# Mutational analysis of a minibinder against ureidoglycolate hydrolase

A protein surface rich in charged groups is difficult to bind, because each group that a partner buries must be compensated for the water it loses. The site considered here, on ureidoglycolate hydrolase from an Acidimicrobiaceae bacterium, posed this problem: its strands and loops mixed numerous carboxylates with arginine, proline and tryptophan side chains.

Target sequence: MKLIAEPLTTDGFTPFGQVITAPNTYGRQTFTGSLAHADRPPVLSTTHTPARQAPFIIDRLERHPHSSQTFLPLDVGRWLIVAATAADSSQVRAFIADGMTGVTIGRGIWHGSLTALDRDASFAVMMWKNDAPDDDEWATITPLTIEVPPAT

Starting sequence of the 89-residue minibinder: SNLSPEERAARLKRYQDQAAEVALVLQKYGKEIEAIPGEDGELAKKKYRATKALAKEMMDSTDLERSEPDAEILMREFRELMAILARNR

Predicted complex (target, then binder):
Amino acid sequence: MKLIAEPLTTDGFTPFGQVITAPNTYGRQTFTGSLAHADRPPVLSTTHTPARQAPFIIDRLERHPHSSQTFLPLDVGRWLIVAATAADSSQVRAFIADGMTGVTIGRGIWHGSLTALDRDASFAVMMWKNDAPDDDEWATITPLTIEVPPAT
Amino acid sequence: SNLSPEERAARLKRYQDQAAEVALVLQKYGKEIEAIPGEDGELAKKKYRATKALAKEMMDSTDLERSEPDAEILMREFRELMAILARNR
């Protein structure tokens, strides 16, 4: 099964969460529409991840039943967001984002591993968790090959 | 090692799949592990968190040299955790 990653857009991502854009005008923009938690403590972390080369073979997804999860680029080129409303390869969509764009993945939405394109990346990650066994859930899916169009 | 790129990828995939299998078993027993009382319960929670964190890292690893020794650690901690669970059932 093969999927070609598409540009991240607000409308395209709506089933999975909220796109967080960098403002190009002065002032504050608020992105709370997909933030959700179930009375667990907030955890703000950073992570560093190596670049990976397409195509990607995805055979498992993760979700967080009690929290949304926000990814904010700190030092990122292009990156890949893999999301699904069900743990089923036919429901998977893949989005290419630039380093000025973050996302909140909604509570309970299935997603793939954080994946940097082009170069190594660092992200801030915000979610709510207490290290209980049900902070996350994993599922195996029929293997899916994700292709990434060249940078323009 | 002098493995080809294909041989390296295949070995890495096997370690990733081993870690994923462990993660699914931990998921299956997570509630039961959390419910274990006493010192065994505290030990089981620590081992659960450590084993799950290592499995998650290994599932996405591109570093074969780290994955090989990590697989030994993963399986040891997993077996010890399952032994704690078994003696409390």
């Amino acid at each position: 099964m093969k999927l070609i990653a598409e540009p991240l857009t607000t409308d395209g991502f709506t089933p999975f969460g909220q796109v967080i854009t960098a403002p190009n005008t002065y002032g504050r923009q608020t992105f709370t529409g997909s933030l959700a938690h179930a009375d667990r403590p907030p955890v703000l972390s950073t992570t560093h991840t190596p670049a990976r080369q397409a195509p990607f073979i995805i055979d498992r997804l993760e979700r967080h039943p009690h929290s949304s999860q926000t990814f904010l680029p700190l030092d990122v080129g292009r990156w890949l967001i893999v999301a699904a409303t069900a743990a089923d390869s036919s429901q998977v969509r893949a989005f290419i984002a630039d380093g000025m764009t973050g996302v909140t993945i909604g509570r309970g939405i299935w997603h793939g591993s954080l994946t940097a394109l082009d170069r190594d990346a660092s992200f801030a990650v915000m979610m709510w968790k207490n290290d209980a066994p049900d902070d996350d859930e994993w599922a195996t899916i029929t293997p899916l090959t994700i292709e990434v169009p060249p940078a323009t | 090692s002098n493995l080809s790129p294909e041989e390296r990828a295949a070995r890495l995939k096997r370690y990733q799949d081993q870690a994923a299998e462990v993660a699914l078993v931990l998921q299956k027993y997570g509630k039961e592990i959390e419910a274990i009382p006493g010192e065994d319960g505290e030990l089981a929670k620590k081992k659960y968190r450590a084993t799950k964190a290592l499995a998650k890292e290994m599932m996405d690893s591109t570093d074969l040299e780290r994955s090989e020794p990590d697989a030994e650690i993963l399986m040891r901690e997993f077996r010890e955790l399952m032994a704690i669970l078994a003696r409390n059932r």

All structures and binding effects described here were predicted computationally, and none is an experimental finding. The binder met the site with its first and second helices. Each mutant was made from, and compared with, the best design so far, termed the parent.

## K13E and E34L

The first mutant combined K13E with E34L, and its predicted binding was far weaker than the parent's. On binder helix 1, Lys13 had formed a salt bridge with target Asp59 while lying near target Arg60, and Glu34 had rested against target Pro133. The mutant could not be placed reliably on the target. A carboxylate facing Asp59 may have turned attraction into repulsion, but the effects of the two mutations could not be separated.

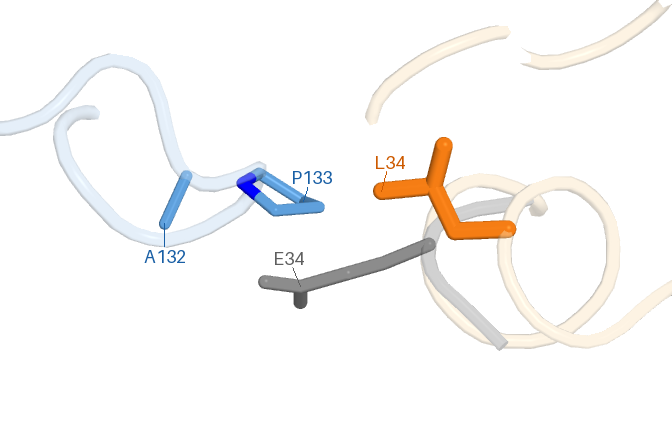
E34L beside target Ala132 and Pro133, with the old side chain in gray, the new one in orange and target residues in blue. These views use one predicted model apiece and draw its polar contacts as dashes; the text counts only contacts that most of the models share.

## K56Y

The mutation K56Y greatly loosened the binder's predicted hold. In the parent, Lys56 on helix 2 paired with target Glu62 and lay against target Trp138. No dependable binding geometry emerged with tyrosine, which may have suffered from its lack of charge, its bulk, or both.

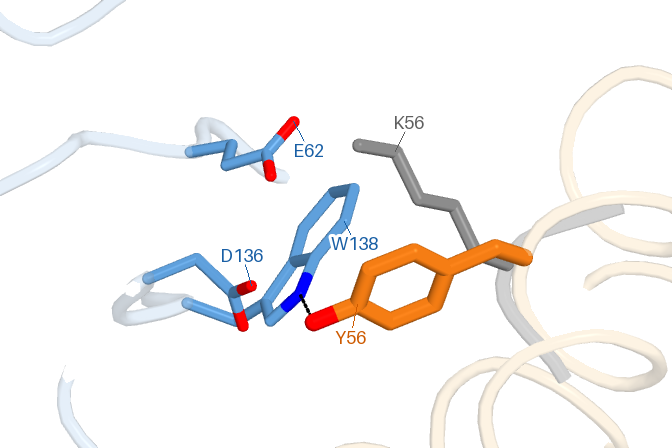
K56Y with target Glu62, Asp136 and Trp138.

## K13I and Q27Y

Judged against the parent, the K13I/Q27Y mutant had a far looser modelled hold. Isoleucine removed the charge with which binder Lys13 had engaged target Asp59. Binder Gln27, on helix 1, had touched target Glu137 and Trp138 and hydrogen-bonded to the latter's backbone, an arrangement that a large phenol ring would probably struggle to reproduce. The mutant's placement was uncertain, and either mutation could have been responsible.

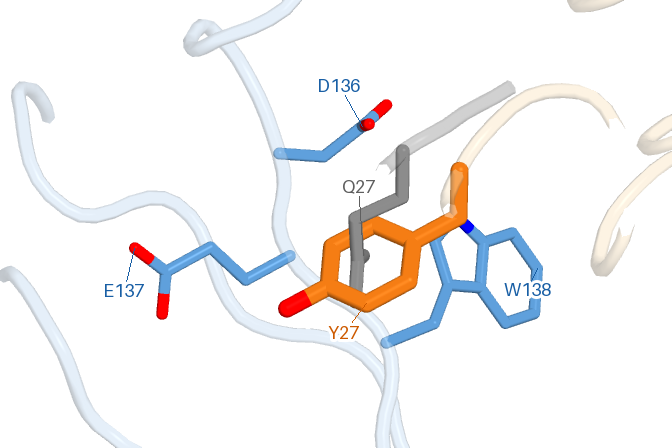
Q27Y with target Asp136, Glu137 and Trp138.

## Q16D and K46E

For the mutant carrying Q16D and K46E, computed binding was on par with that of the parent. Gln16 on binder helix 1 had only grazed target Arg60, whereas Asp16 formed a salt bridge with it. Position 46 on helix 2 made no lasting contact in either form, and binder Thr62 newly touched target Arg52. The added ion pair brought no evident net benefit, perhaps because it barely repaid the cost of displacing water. Neither mutation was kept.

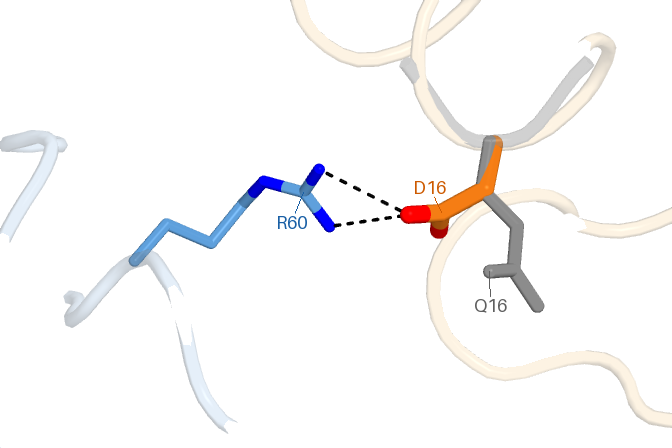
Q16D with target Arg60.

## K56A

The predicted effect of K56A was a much looser hold on the target. Alanine lacked both the amine that had paired with target Glu62 and the methylene chain that had lain against target Trp138, and no reliable complex was obtained. Since a small residue fared poorly too, crowding alone seemed an insufficient explanation for the earlier tyrosine result.

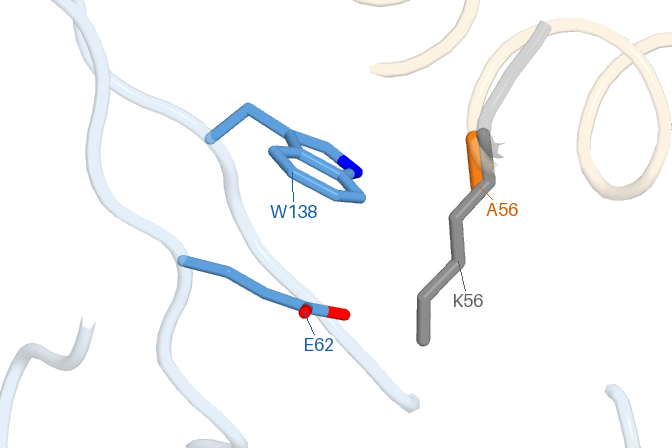
K56A laid onto the parent's pose, with target Glu62 and Trp138.

## A20L

Relative to the parent, the A20L mutant was predicted to hold the target far more firmly. Both side chains, on binder helix 1, contacted target Arg60, but leucine plausibly covered more of the arginine's aliphatic stem. Binder Lys13 also ceased to lie close to Arg60, which may have eased repulsion between them. This mutant became the parent.

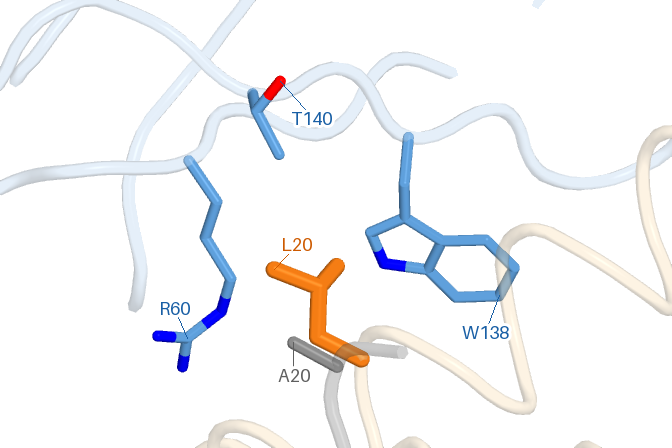
A20L with target Arg60, Trp138 and Thr140.

## L24F

The next mutant carried L24F, and its expected binding was weaker than the new parent's. Leu24 on binder helix 1 had rested against target Trp138. Phenylalanine kept that contact and also reached target Ala139 and Thr140, so the contacts alone did not explain the decline. A rigid ring may have fitted this strand less comfortably than the branched leucine, which was retained.

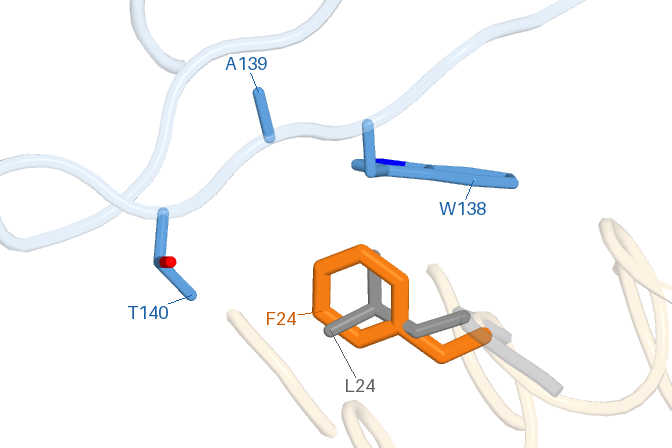
L24F with target Trp138, Ala139 and Thr140.

## K56L

Introducing K56L loosened the modelled hold. In this parent, binder Lys56 formed salt bridges with target Glu62 and Asp136 while touching target Trp138. Leucine preserved only the tryptophan contact, suggesting that a hydrocarbon could not replace the charged tip. The penalty was milder than with alanine or tyrosine, although those had been tested before Leu20 was present.

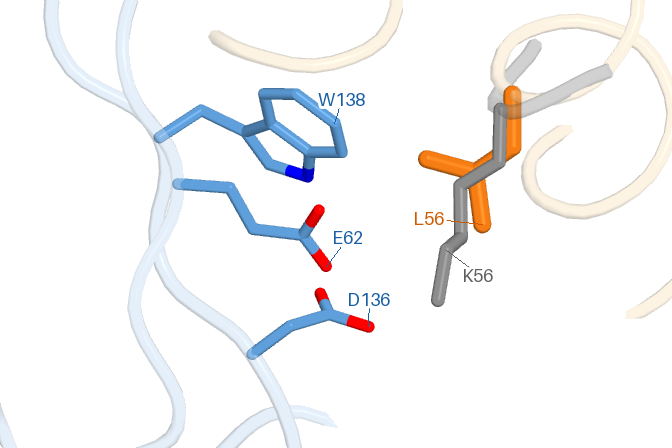
K56L with target Glu62, Asp136 and Trp138.

## Q27E

Compared with the parent, the Q27E mutant had a far looser predicted hold. Glutamate still touched target Glu137, but now brought a like charge to it, and the hydrogen bond to the backbone of target Trp138 disappeared. A new contact between binder Leu20 and Trp138 did not compensate. Because glutamate and glutamine are nearly identical in shape, the result pointed to the value of the neutral amide.

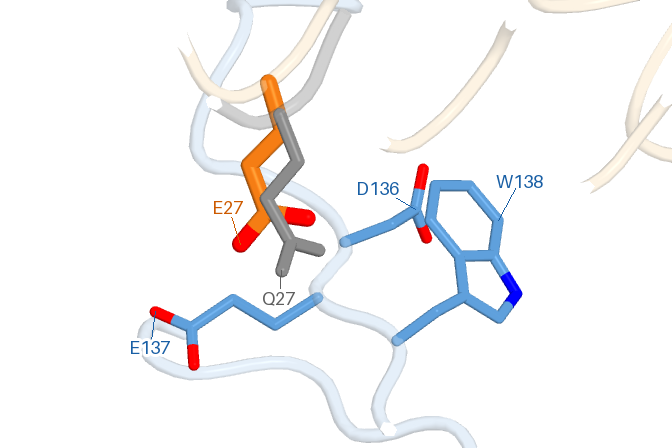
Q27E with target Asp136, Glu137 and Trp138.

## D17T and E34K

When D17T and E34K were assessed together, computed binding was weaker than the parent's. Asp17 on binder helix 1 had sat near the similarly charged target Asp59, while threonine made no persistent contact. Binder Lys34 touched target Pro133 as glutamate had. Removing an apparent repulsion might have been expected to help, so these contacts left the loss unexplained.

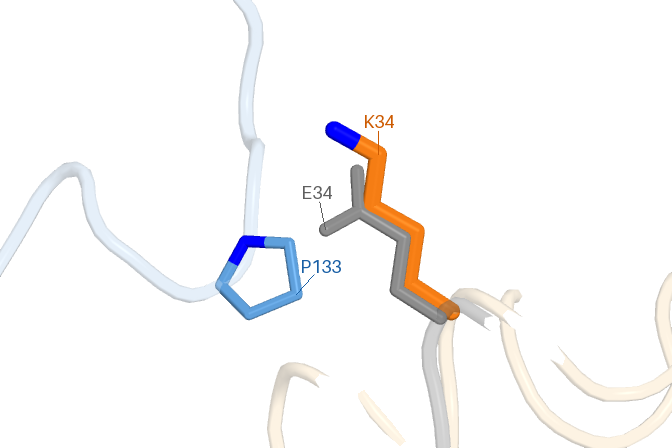
E34K with target Pro133.

## L20N and Q27I

Together, L20N and Q27I sharply loosened the predicted hold, and the binder had no well-defined position on the target. Asparagine put a polar group where binder Leu20 had lain against target Arg60, while isoleucine could not supply the side-chain hydrogen bond from binder Gln27 to the backbone of target Trp138. Both losses were plausible causes.

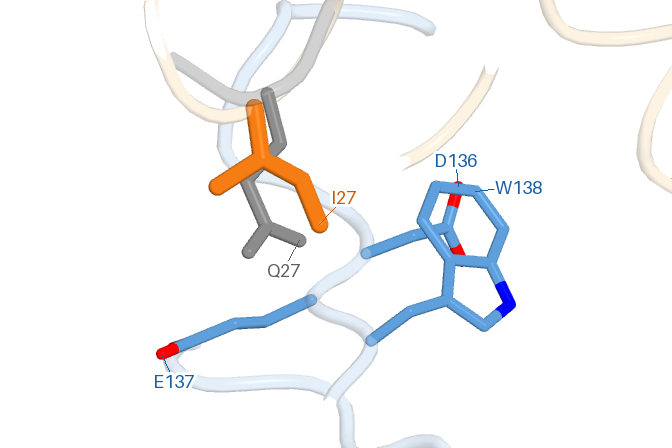
Q27I laid onto the parent's pose, with target Asp136, Glu137 and Trp138.

## Q27D

Set against the parent, the Q27D mutant was computed to hold the target far more loosely. Aspartate retained a hydrogen bond to the backbone of target Trp138 but lost contact with target Glu137. Other binder residues shifted: Arg49 and Lys52 gave up nonpolar contacts with target Asp131 and Trp138, respectively, and touched target Pro133, which binder Glu34 no longer reached. A backbone hydrogen bond was evidently insufficient, and glutamine's length and neutrality probably also mattered beside this acidic segment.

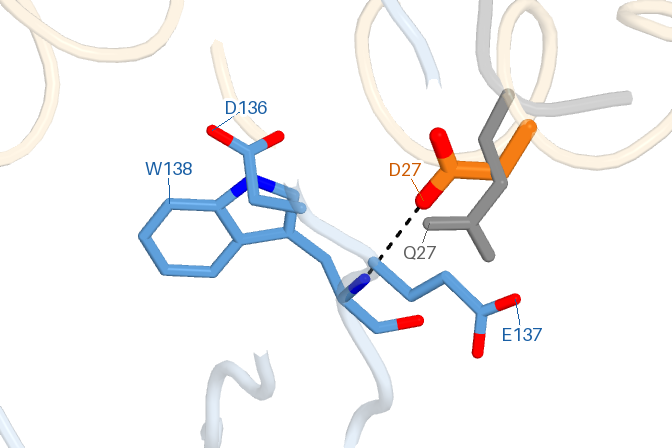
Q27D with target Asp136, Glu137 and Trp138.

## Y48F and M59S

This mutant paired Y48F with M59S, both on helix 2, and its predicted binding was stronger than the parent's. Binder Phe48 met target Pro133 as tyrosine had. Binder Ser59 kept the hydrogen bond from its backbone to target Arg60 but gave up methionine's nonpolar contacts with Arg60 and target Trp138.

The surrounding contacts also changed. Target Arg60 gained a salt bridge with binder Asp17 and a hydrogen bond with the backbone of binder Gln16, lost its salt bridge with binder Asp60, and again lay near binder Lys13. Binder Ala23 and Lys52 lost contact with Trp138. The smaller serine may have let the arginine settle toward helix 1, although neither mutation was tested alone. Both were carried forward.

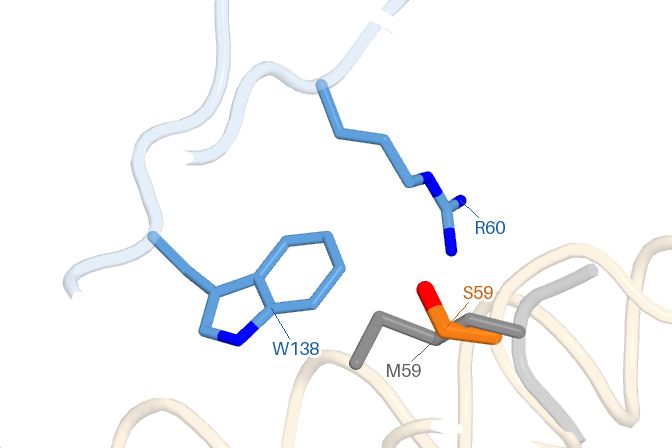
M59S with target Arg60 and Trp138.

## Q27L and F48I

The modelled effect of Q27L with F48I was a far looser hold, and no trustworthy pose was found. Leucine removed the amide linking binder Gln27 to the backbone of target Trp138, and isoleucine removed the ring facing target Pro133. The result agreed with earlier replacements of Gln27, but the share due to F48I remained unknown.

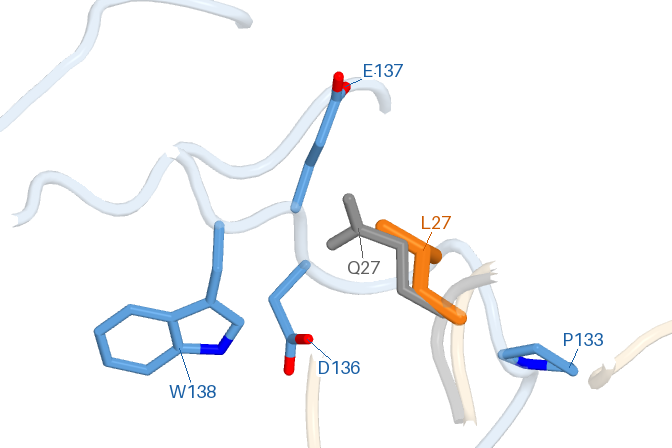
Q27L laid onto the parent's pose, with target Pro133, Asp136, Glu137 and Trp138.

## D17S

Judged against the parent, the D17S mutant had a looser expected hold. Serine made no stable target contact, removing both the repulsion from target Asp59 and the salt bridge with target Arg60. The backbone bond from binder Gln16 to Arg60 also vanished, as did the packing of binder Asp60 against target Ser113. Binder Ala23, Gln27 and Ser59 gained contact with target Trp138, but this apparently counted for less than the polar interactions lost.

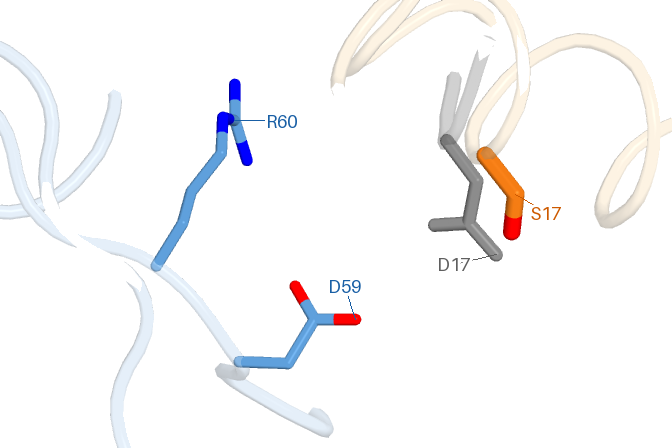
D17S with target Asp59 and Arg60.

## E34F

For the E34F mutant, predicted binding was stronger than that of the parent. Phenylalanine contacted target Pro133, as glutamate had, with no contact changes elsewhere. Aromatic faces associate favorably with proline rings, and removing a carboxylate near an acidic loop may also have helped. Leucine and lysine had been tried here only alongside other mutations, so they offered no clean comparison. This mutant became the parent.

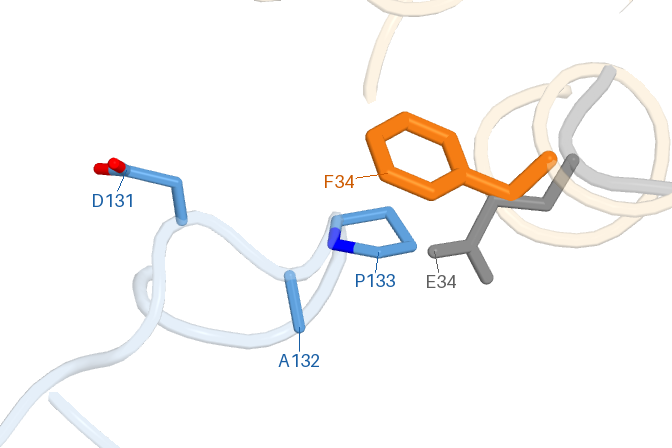
E34F with target Asp131, Ala132 and Pro133.

## D17A

The mutation D17A loosened the computed hold. Like serine, alanine made no lasting target contact, and target Arg60 lost both its salt bridge to this position and its bond to the backbone of binder Gln16. Binder Lys13 also lost its pairing with target Asp59. New contacts from binder Gln27 and Ser59 to target Trp138 did not compensate, supporting the inference that aspartate helped organize this charged cluster.

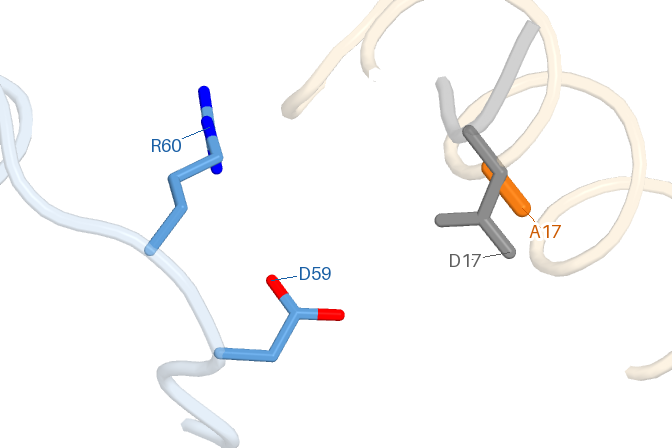
D17A with target Asp59 and Arg60.

## The final design: A20L, E34F, Y48F and M59S

The best design carried these four mutations and was predicted to bind far more strongly than the starting one, with a confidently modelled interface.

Final sequence: SNLSPEERAARLKRYQDQALEVALVLQKYGKEIFAIPGEDGELAKKKFRATKALAKEMSDSTDLERSEPDAEILMREFRELMAILARNR

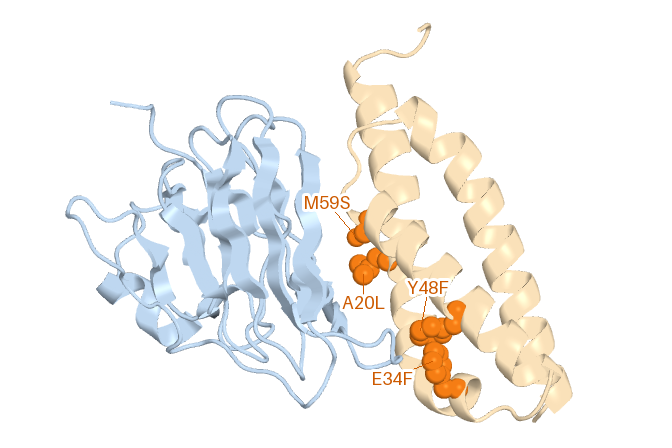
The whole final complex, with the target in pale blue, the binder in pale orange and side chains that differ from the start as orange spheres.

The predictions favored a binder that kept two polar side chains near target Trp138: the neutral amide of Gln27, bonded to its backbone, and the long, cationic Lys56, lying against it while pairing with target Glu62. Leucine was preferred to alanine at binder position 20, where it ultimately touched target Arg60 and Trp138, and to phenylalanine at position 24.

Around target Arg60, the favored binder supplied a carboxylate at position 17 and backbone hydrogen bonds from positions 16 and 59, with Lys13 pairing with target Asp59. Target Pro133 was best served by aromatic rings at binder positions 34 and 48, although Phe48 and Ser59 were supported only as a pair.

The changes to avoid, on these predictions, were an acidic residue at binder position 27, an uncharged one at 56, and removal of Asp17 merely because it lay near another carboxylate. Hydrophobic replacements for Gln27 and loss of Lys13 also appeared unfavorable, though they were tested only in double mutants.